# Interface mutations in a nanobody designed against ASZ1

The target is the ASZ1 protein of Neognathae, possibly a single domain of it: MLQADKNEALKKALFRGDASLIEELLNSGISIETSFQFGWTPLMCAASVANFAVVRLLLDRGANACFEIDKYTVLMAACTAQASEENILNTVELLLSRNADPNLTCRY

The starting nanobody, numbered sequentially rather than by an antibody scheme, is: QVQLQESGGGLVQAGGSLRLSCAASGNGFRNMVMGWYRQAPGKEREFVAGIVFDIPSYADSVKGRFTISRDNAKNTVYLQMNSLKPEDTAVYYCAAERIGSPDDYWGQGTQVTVSS

The two are predicted to dock like this:
């Protein structure tokens, strides 16, 4: 599988929450901090859908909870997710427990 | 489906200005990351500017010269390009990605040519 195809598969798996495919692709050598369109990382993609299990999986593998793009943070992505309030709060609490910066909290 | 239509490209002398527009059709534009990429002949497509909600970001090569903005009422993103240089010559592509989705969208591109 070409590297571009692996990146696209990882991106799709992150948004649909396919944890086993995510782990397979990361184990194949894709960086945990790989950069998608607009500079998004795997953690930011998972946070944007407030998928607690995938966010935990990425954090356990060393993803940077403090990542940001010109002040748009992983925490902001979680806060703006179109998901249940419970899923958002659980994901935000997880990120905060792993050193996300609360001073860059939700404004949306 | 989202369709992106660029406009505003053209020929301009070095030091001049152009304003690109990208009109997006479809629903949910407030939840889209939108921006601009460019591709010069023989080079890879490169990021120029993006905007998430009201938070802009820029490639180092255009900081201070280019400004991205959005008008949610018109579902349109603008790229104001000032102090243009010949090396800014490229096809400029509007790009968008819906937050929370892997789907991305690309326009057809608009040519910007900066002459000496």
């Amino acid at each position: 599988m070409l590297q571009a195809d692996k990146n696209e598969a990882l991106k799709k798996a992150l948004f649909r929450g396919d944890a086993s495919l995510i782990e397979e692709l990361l184990n194949s050598g894709i960086s945990i901090e790989t950069s998608f369109q607009f500079g998004w990382t795997p953690l930011m993609c998972a946070a944007s859908v407030a998928n607690f299990a995938v966010v935990r999986l990425l954090l356990d593998r060393g993803a940077n909870a403090c990542f940001e793009i010109d002040k748009y943070t992983v925490l902001m992505a979680a806060c703006t997710a179109q998901a249940s309030e419970e899923n958002i709060l659980n994901t935000v609490e997880l990120l905060l427990s792993r050193n996300a910066d609360p001073n860059l909290t939700c404004r949306y | 489906q989202v369709q992106l239509q660029e406009s505003g490209g053209g020929l301009v002398q070095a030091g001049g200005s152009l304003r690109l527009s990208c009109a997006a059709s479809g629903n949910g534009f407030r939840n889209m990351v939108m921006g601009w990429y460019r591709q010069a002949p023989g080079k890879e497509r490169e990021f120029v500017a993006g905007i998430v909600f009201d938070i802009p970001s820029y490639a180092d090569s255009v900081k201070g010269r280019f400004t991205i903005s959005r008008d949610n009422a018109k579902n349109t993103v603008y790229l104001q390009m000032n102090s243009l240089k010949p090396e800014d010559t490229a096809v400029y592509y509007c790009a968008a990605e819906r937050i929370g989705s892997p789907d991305d969208y690309w326009g057809q591109g608009t040519q910007v040519t900066v002459s000496s």

All structures and binding effects described here are inferred by computation, and none is measured.

## 1. Variant E97Y/P102D

On the matter of E97Y/P102D, predicted binding suffers. In the starting nanobody's CDR3, Glu97 forms a salt bridge with target Lys11 and rests against Phe38, while Pro102 lies on the target's helical Lys11, Lys12 and Phe15. The variant cannot be placed reliably on the target. Losing either the charge pair or the rigid, nonpolar proline could explain this.

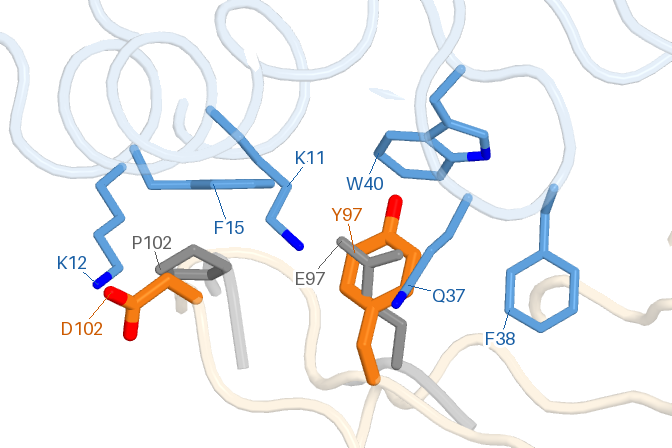
E97Y/P102D near target Lys11, Lys12, Phe15, Gln37, Phe38 and Trp40, with old side chains gray, new ones orange and target residues blue. These views use one predicted model apiece and draw its polar contacts as dashes; the text counts only contacts that most of the models share.

## 2. Variant F53Y/D54E

Binding is evaluated for F53Y/D54E, which is predicted to help. In CDR2, Phe53 contacts target Tyr72 and Thr80, whereas Tyr53 keeps only Thr80; neither acid at position 54 engages the target steadily. Elsewhere, nanobody Asp104 gains a salt bridge to target Lys11, which may contribute to the improvement. The variant becomes the current lead.

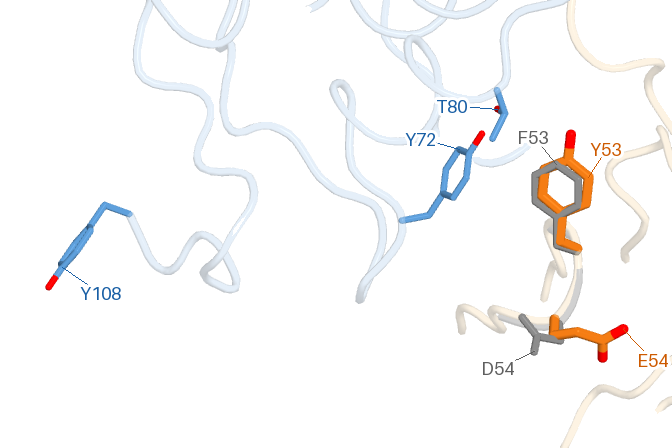
F53Y/D54E with target Tyr72, Thr80 and Tyr108.

## 3. Variant S101V

Predicted binding strength for the S101V variant seems far lower than for the current lead. Ser101 in CDR3 only grazes target Phe15, yet with valine no dependable complex emerges. So light a contact does not explain the loss, although a branched, nonpolar residue might disturb the loop.

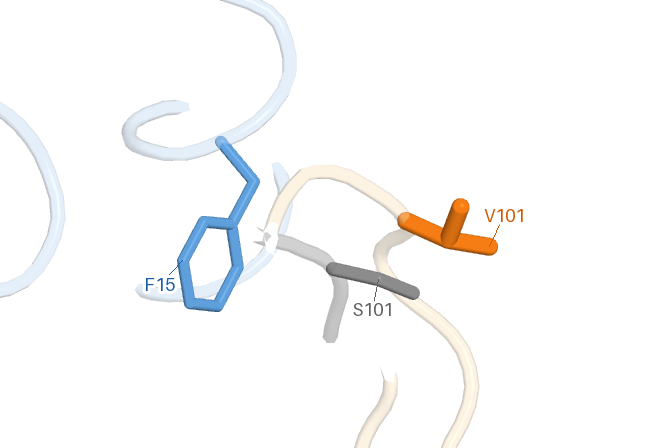
S101V beside target Phe15.

## 4. Variant I55D

With I55D, modelled binding suffers severely. Ile55 in CDR2 nestles against target Lys71, Tyr72 and Met76, and the aspartate variant has no reliable placement. Despite the nearby lysine, this largely nonpolar patch appears to suit a hydrocarbon side chain better than a carboxylate, which is costly to strip of water.

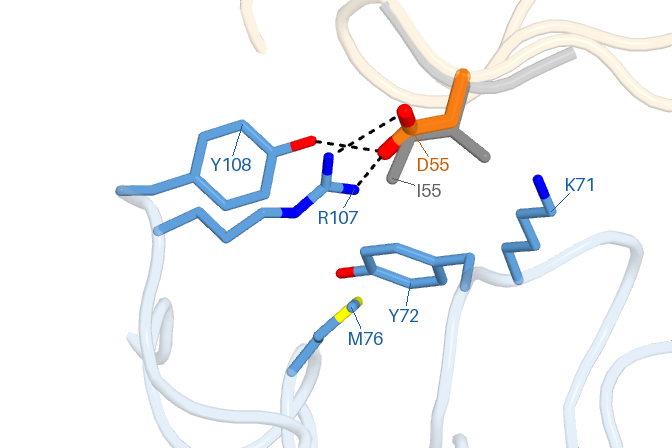
I55D with target Lys71, Tyr72, Met76, Arg107 and Tyr108.

## 5. Variant G35P/S101A

Evaluation of G35P/S101A predicts that it hurts binding greatly. Gly35 in CDR1 brushes target Phe38, as Ser101 does Phe15, and the variant's position on the target is uncertain. Proline could distort the strand around position 35, but its effect cannot be separated from that of the alanine.

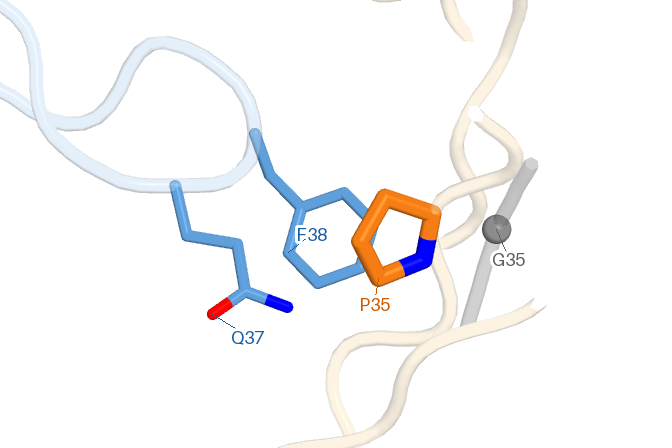
G35P near target Gln37 and Phe38, with the variant superimposed on the earlier design's pose.

## 6. Variant Y53F/A96S

The Y53F/A96S variant is expected to bind far more weakly than the current lead. Tyr53 rests on target Thr80, and Ala96 in CDR3 lightly touches target Gln37 and Phe38; after mutation, no trustworthy arrangement is found. The starting design accommodates Phe53, which casts suspicion on the polar serine, although A96S is not tested alone.

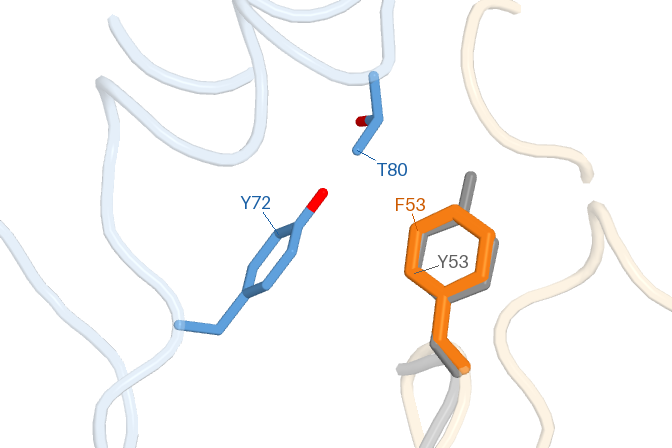
Y53F with target Tyr72 and Thr80.

## 7. Variant D104E

On the matter of D104E, computed binding improves. Like the aspartate it replaces, Glu104 in CDR3 forms a salt bridge with target Lys11 and lies against Gln37, while nanobody Glu97 loses its contact with target Phe38. The contacts do not explain the gain, though the extra methylene may let the carboxylate reach the lysine more comfortably. This variant becomes the current lead.

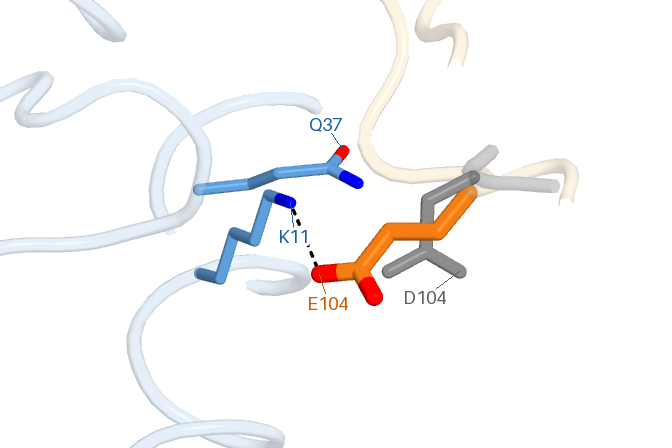
D104E with target Lys11 and Gln37.

## 8. Variant I55G/S57T

Binding is evaluated for I55G/S57T, which is predicted to hurt it badly. In CDR2, Ile55 covers target Lys71 and Tyr72, whereas glycine merely skims Asp70, and position 57 shifts from target Asp70 to Ile69. Nanobody Tyr53 also leaves target Thr80. Glu97 regains target Phe38, but this apparently cannot offset the loosening of CDR2.

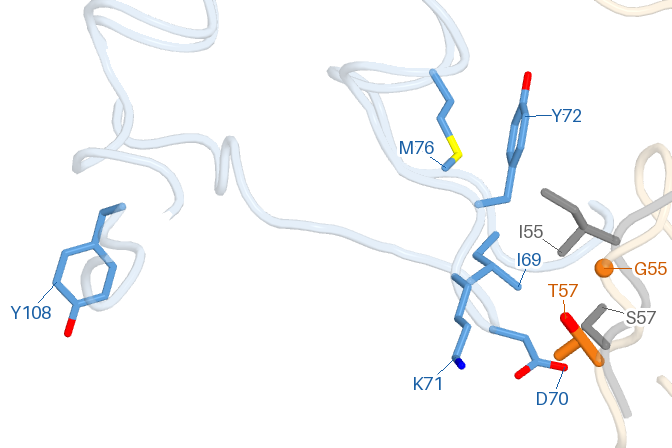
I55G/S57T with target Ile69, Asp70, Lys71, Tyr72, Met76 and Tyr108.

## 9. Variant V33P/S57T

Modelled binding for V33P/S57T seems far weaker than for the current lead. Val33 in CDR1 sits against the target's aromatic Phe38 and Trp40, and Ser57 against Asp70. The variant adopts no convincing binding mode. Proline removes a backbone hydrogen-bond donor and could disturb the aromatic contacts, but the threonine may share responsibility.

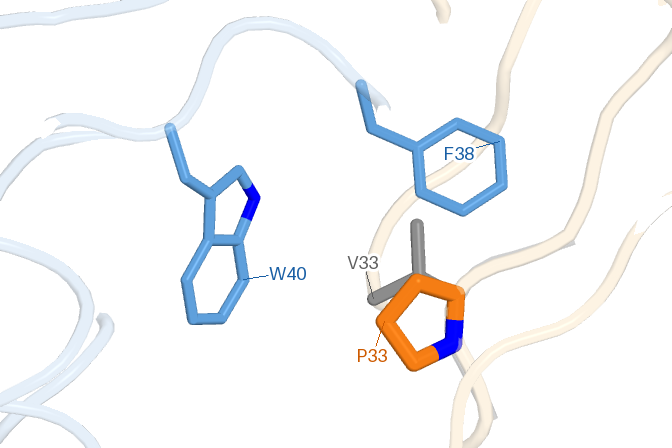
V33P with target Phe38 and Trp40.

## 10. Variant I55G

With I55G alone, predicted binding suffers. Glycine gives up the isoleucine's contacts with target Lys71 and Tyr72 and makes no lasting replacements. Nanobody Tyr53 moves from target Thr80 to Tyr108, and Glu97 regains target Phe38. The Ile55 side chain thus seems to anchor CDR2, and the milder loss than in variant 8 suggests that S57T adds a penalty there.

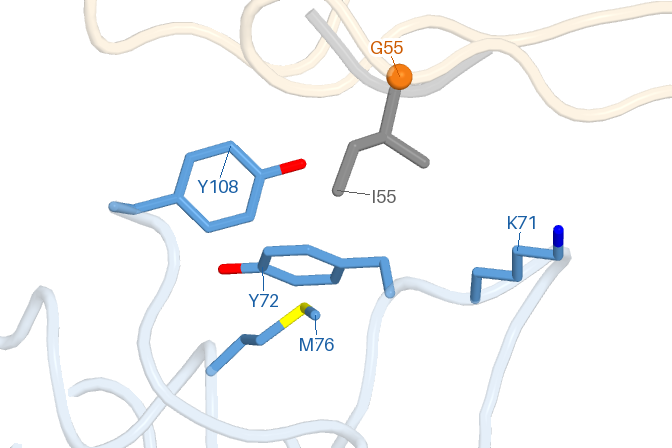
I55G with target Lys71, Tyr72, Met76 and Tyr108.

## 11. Variant V33P/V52I

Evaluation of V33P/V52I points to a large loss in predicted binding. Pro33 keeps target Phe38 but loses Trp40, while Ile52 in CDR2 preserves the valine's contact with target Tyr72. Framework Phe47 also parts from target Phe38, although Glu97 returns to it. Poorer coverage of the two aromatic rings is a plausible cause.

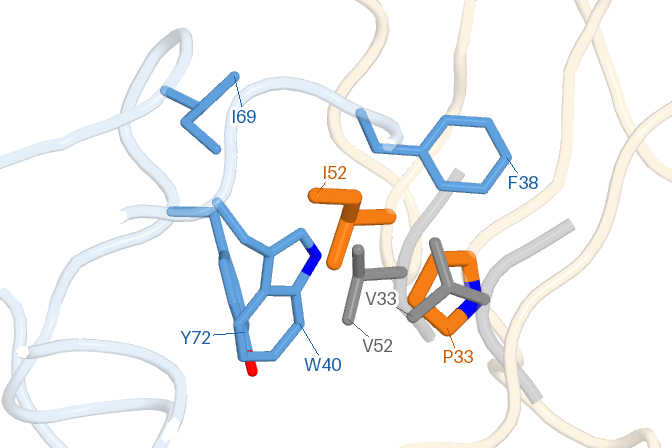
V33P/V52I with target Phe38, Trp40, Ile69 and Tyr72.

## 12. Variant R98I/S101R

Predicted binding strength for R98I/S101R seems higher than for the current lead, which it replaces. Neither arginine nor isoleucine at CDR3 position 98 holds a steady target contact, and Arg101, like serine, only grazes target Phe15. The contacts leave the gain unexplained, and neither mutation can be credited individually.

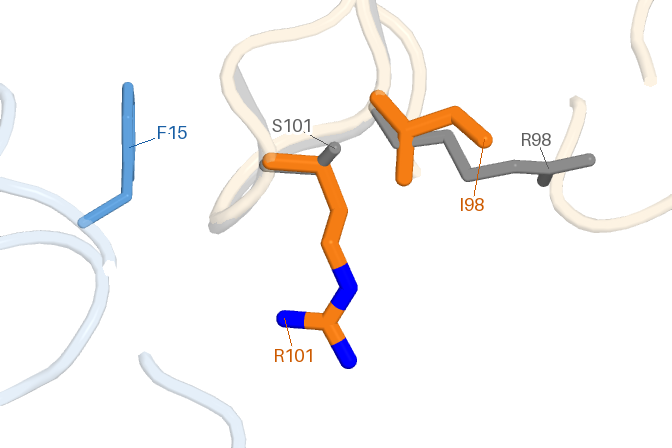
R98I/S101R near target Phe15.

## 13. Variant V52I/E97M

On the matter of V52I/E97M, modelled binding improves. Ile52 maintains the contact with target Tyr72, while Met97 exchanges the glutamate's salt bridge to target Lys11 for contacts with Phe38 and Trp40. Flexible, nonpolar methionine plausibly suits these rings, though its contribution is not isolated. Nanobody Glu104 now lies near the like-charged target Glu8, a possible cost. The variant is carried forward as the current lead.

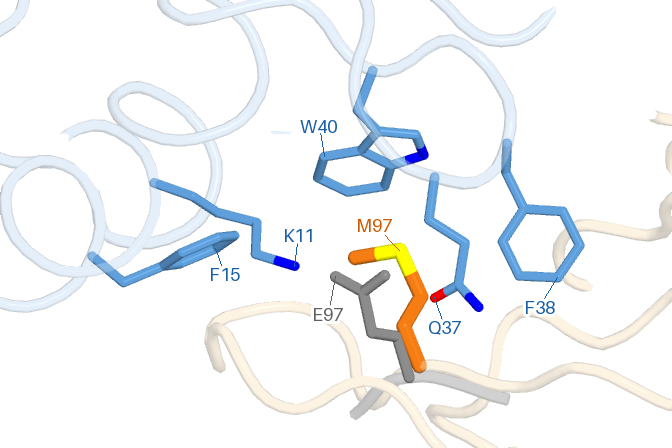
E97M with target Lys11, Phe15, Gln37, Phe38 and Trp40.

## 14. Variant V33K/I55F

Binding is evaluated for V33K/I55F, which is predicted to hurt it severely. Lys33 retains target Phe38 but loses Trp40, and Phe55 keeps target Tyr72 while trading Lys71 for Met76. A new hydrogen bond from nanobody Ser57 to target Asp70 does not compensate. Either the charge beside the aromatic patch or the bulkier ring in CDR2 may fit poorly.

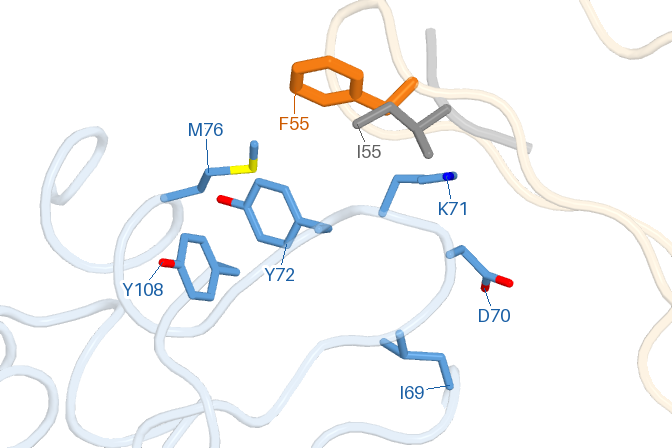
I55F with target Ile69, Asp70, Lys71, Tyr72, Met76 and Tyr108.

## 15. Variant V33N/I55V

Computed binding for V33N/I55V seems weaker than for the current lead. Polar Asn33 contacts target Phe38 but not Trp40, and Val55, one carbon shorter than isoleucine, only just reaches target Lys71 and Tyr72. Both mutations reduce nonpolar contact, so either could account for the decline.

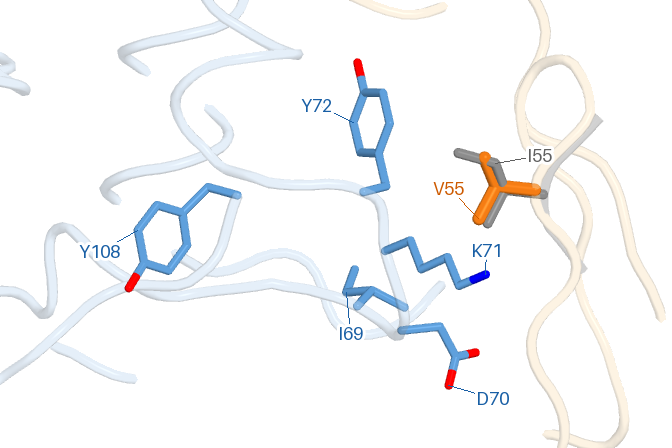
I55V with target Ile69, Asp70, Lys71, Tyr72 and Tyr108.

## 16. Variant A96K/G100Y

With A96K/G100Y, predicted binding suffers greatly. In CDR3, Ala96 is in marginal contact with target Gln37 and Phe38, and Gly100 with the target's helical Phe15, Ser48 and Val49. No credible complex is obtained for the variant. Both mutations replace very small residues with large ones, which may crowd the interface or reshape the loop.

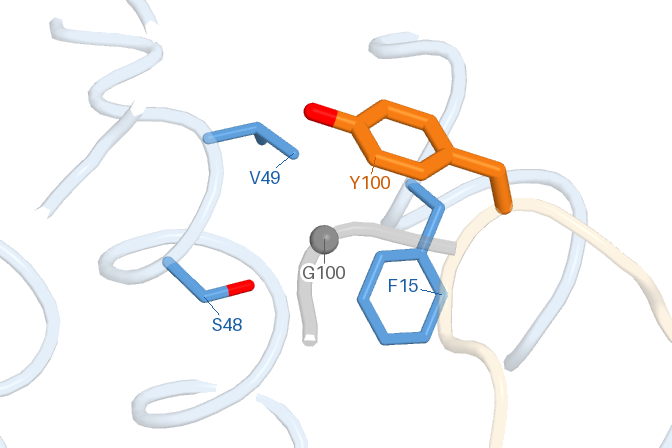
G100Y near target Phe15, Ser48 and Val49, with the variant superimposed on the earlier design's pose.

## The final design and the target's preferences

Variant 13 is the best design overall. It carries V52I/F53Y/D54E/E97M/R98I/S101R/D104E, has a confidently modelled interface, and is predicted to bind far better than the starting nanobody.

Its sequence is: QVQLQESGGGLVQAGGSLRLSCAASGNGFRNMVMGWYRQAPGKEREFVAGIIYEIPSYADSVKGRFTISRDNAKNTVYLQMNSLKPEDTAVYYCAAMIIGRPDEYWGQGTQVTVSS

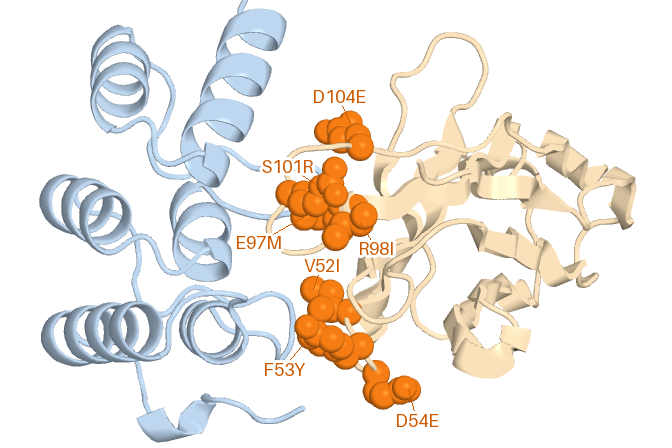
The final complex, with the target pale blue, the nanobody pale orange and side chains that differ from the start as orange spheres.

The predictions favor nonpolar coverage of target Phe38 and Trp40. Nanobody Val33 and Met97 contact both rings, Tyr37, Phe47 and Ala95 surround Phe38, and Ile99 meets Trp40. Framework Tyr37 also contacts target Gln37 and hydrogen-bonds to the Phe38 backbone. At a second patch, nanobody Ile52, Tyr53 and Ile55 gather around target Tyr72, with isoleucine the best residue tried at position 55.

At the target helix bearing Lys11, Lys12 and Phe15, the predictions favor keeping nanobody Pro102, which lies against all three and forms a backbone hydrogen bond to Lys11. They also prefer glutamate to aspartate at position 104 as that lysine's salt-bridge partner.

The changes to avoid, according to the predictions, are aspartate or glycine at nanobody position 55 and valine at 101. Evidence from paired mutations also argues against proline, lysine or asparagine at 33, proline at 35, threonine at 57, and enlarging the small residues at 96 and 100.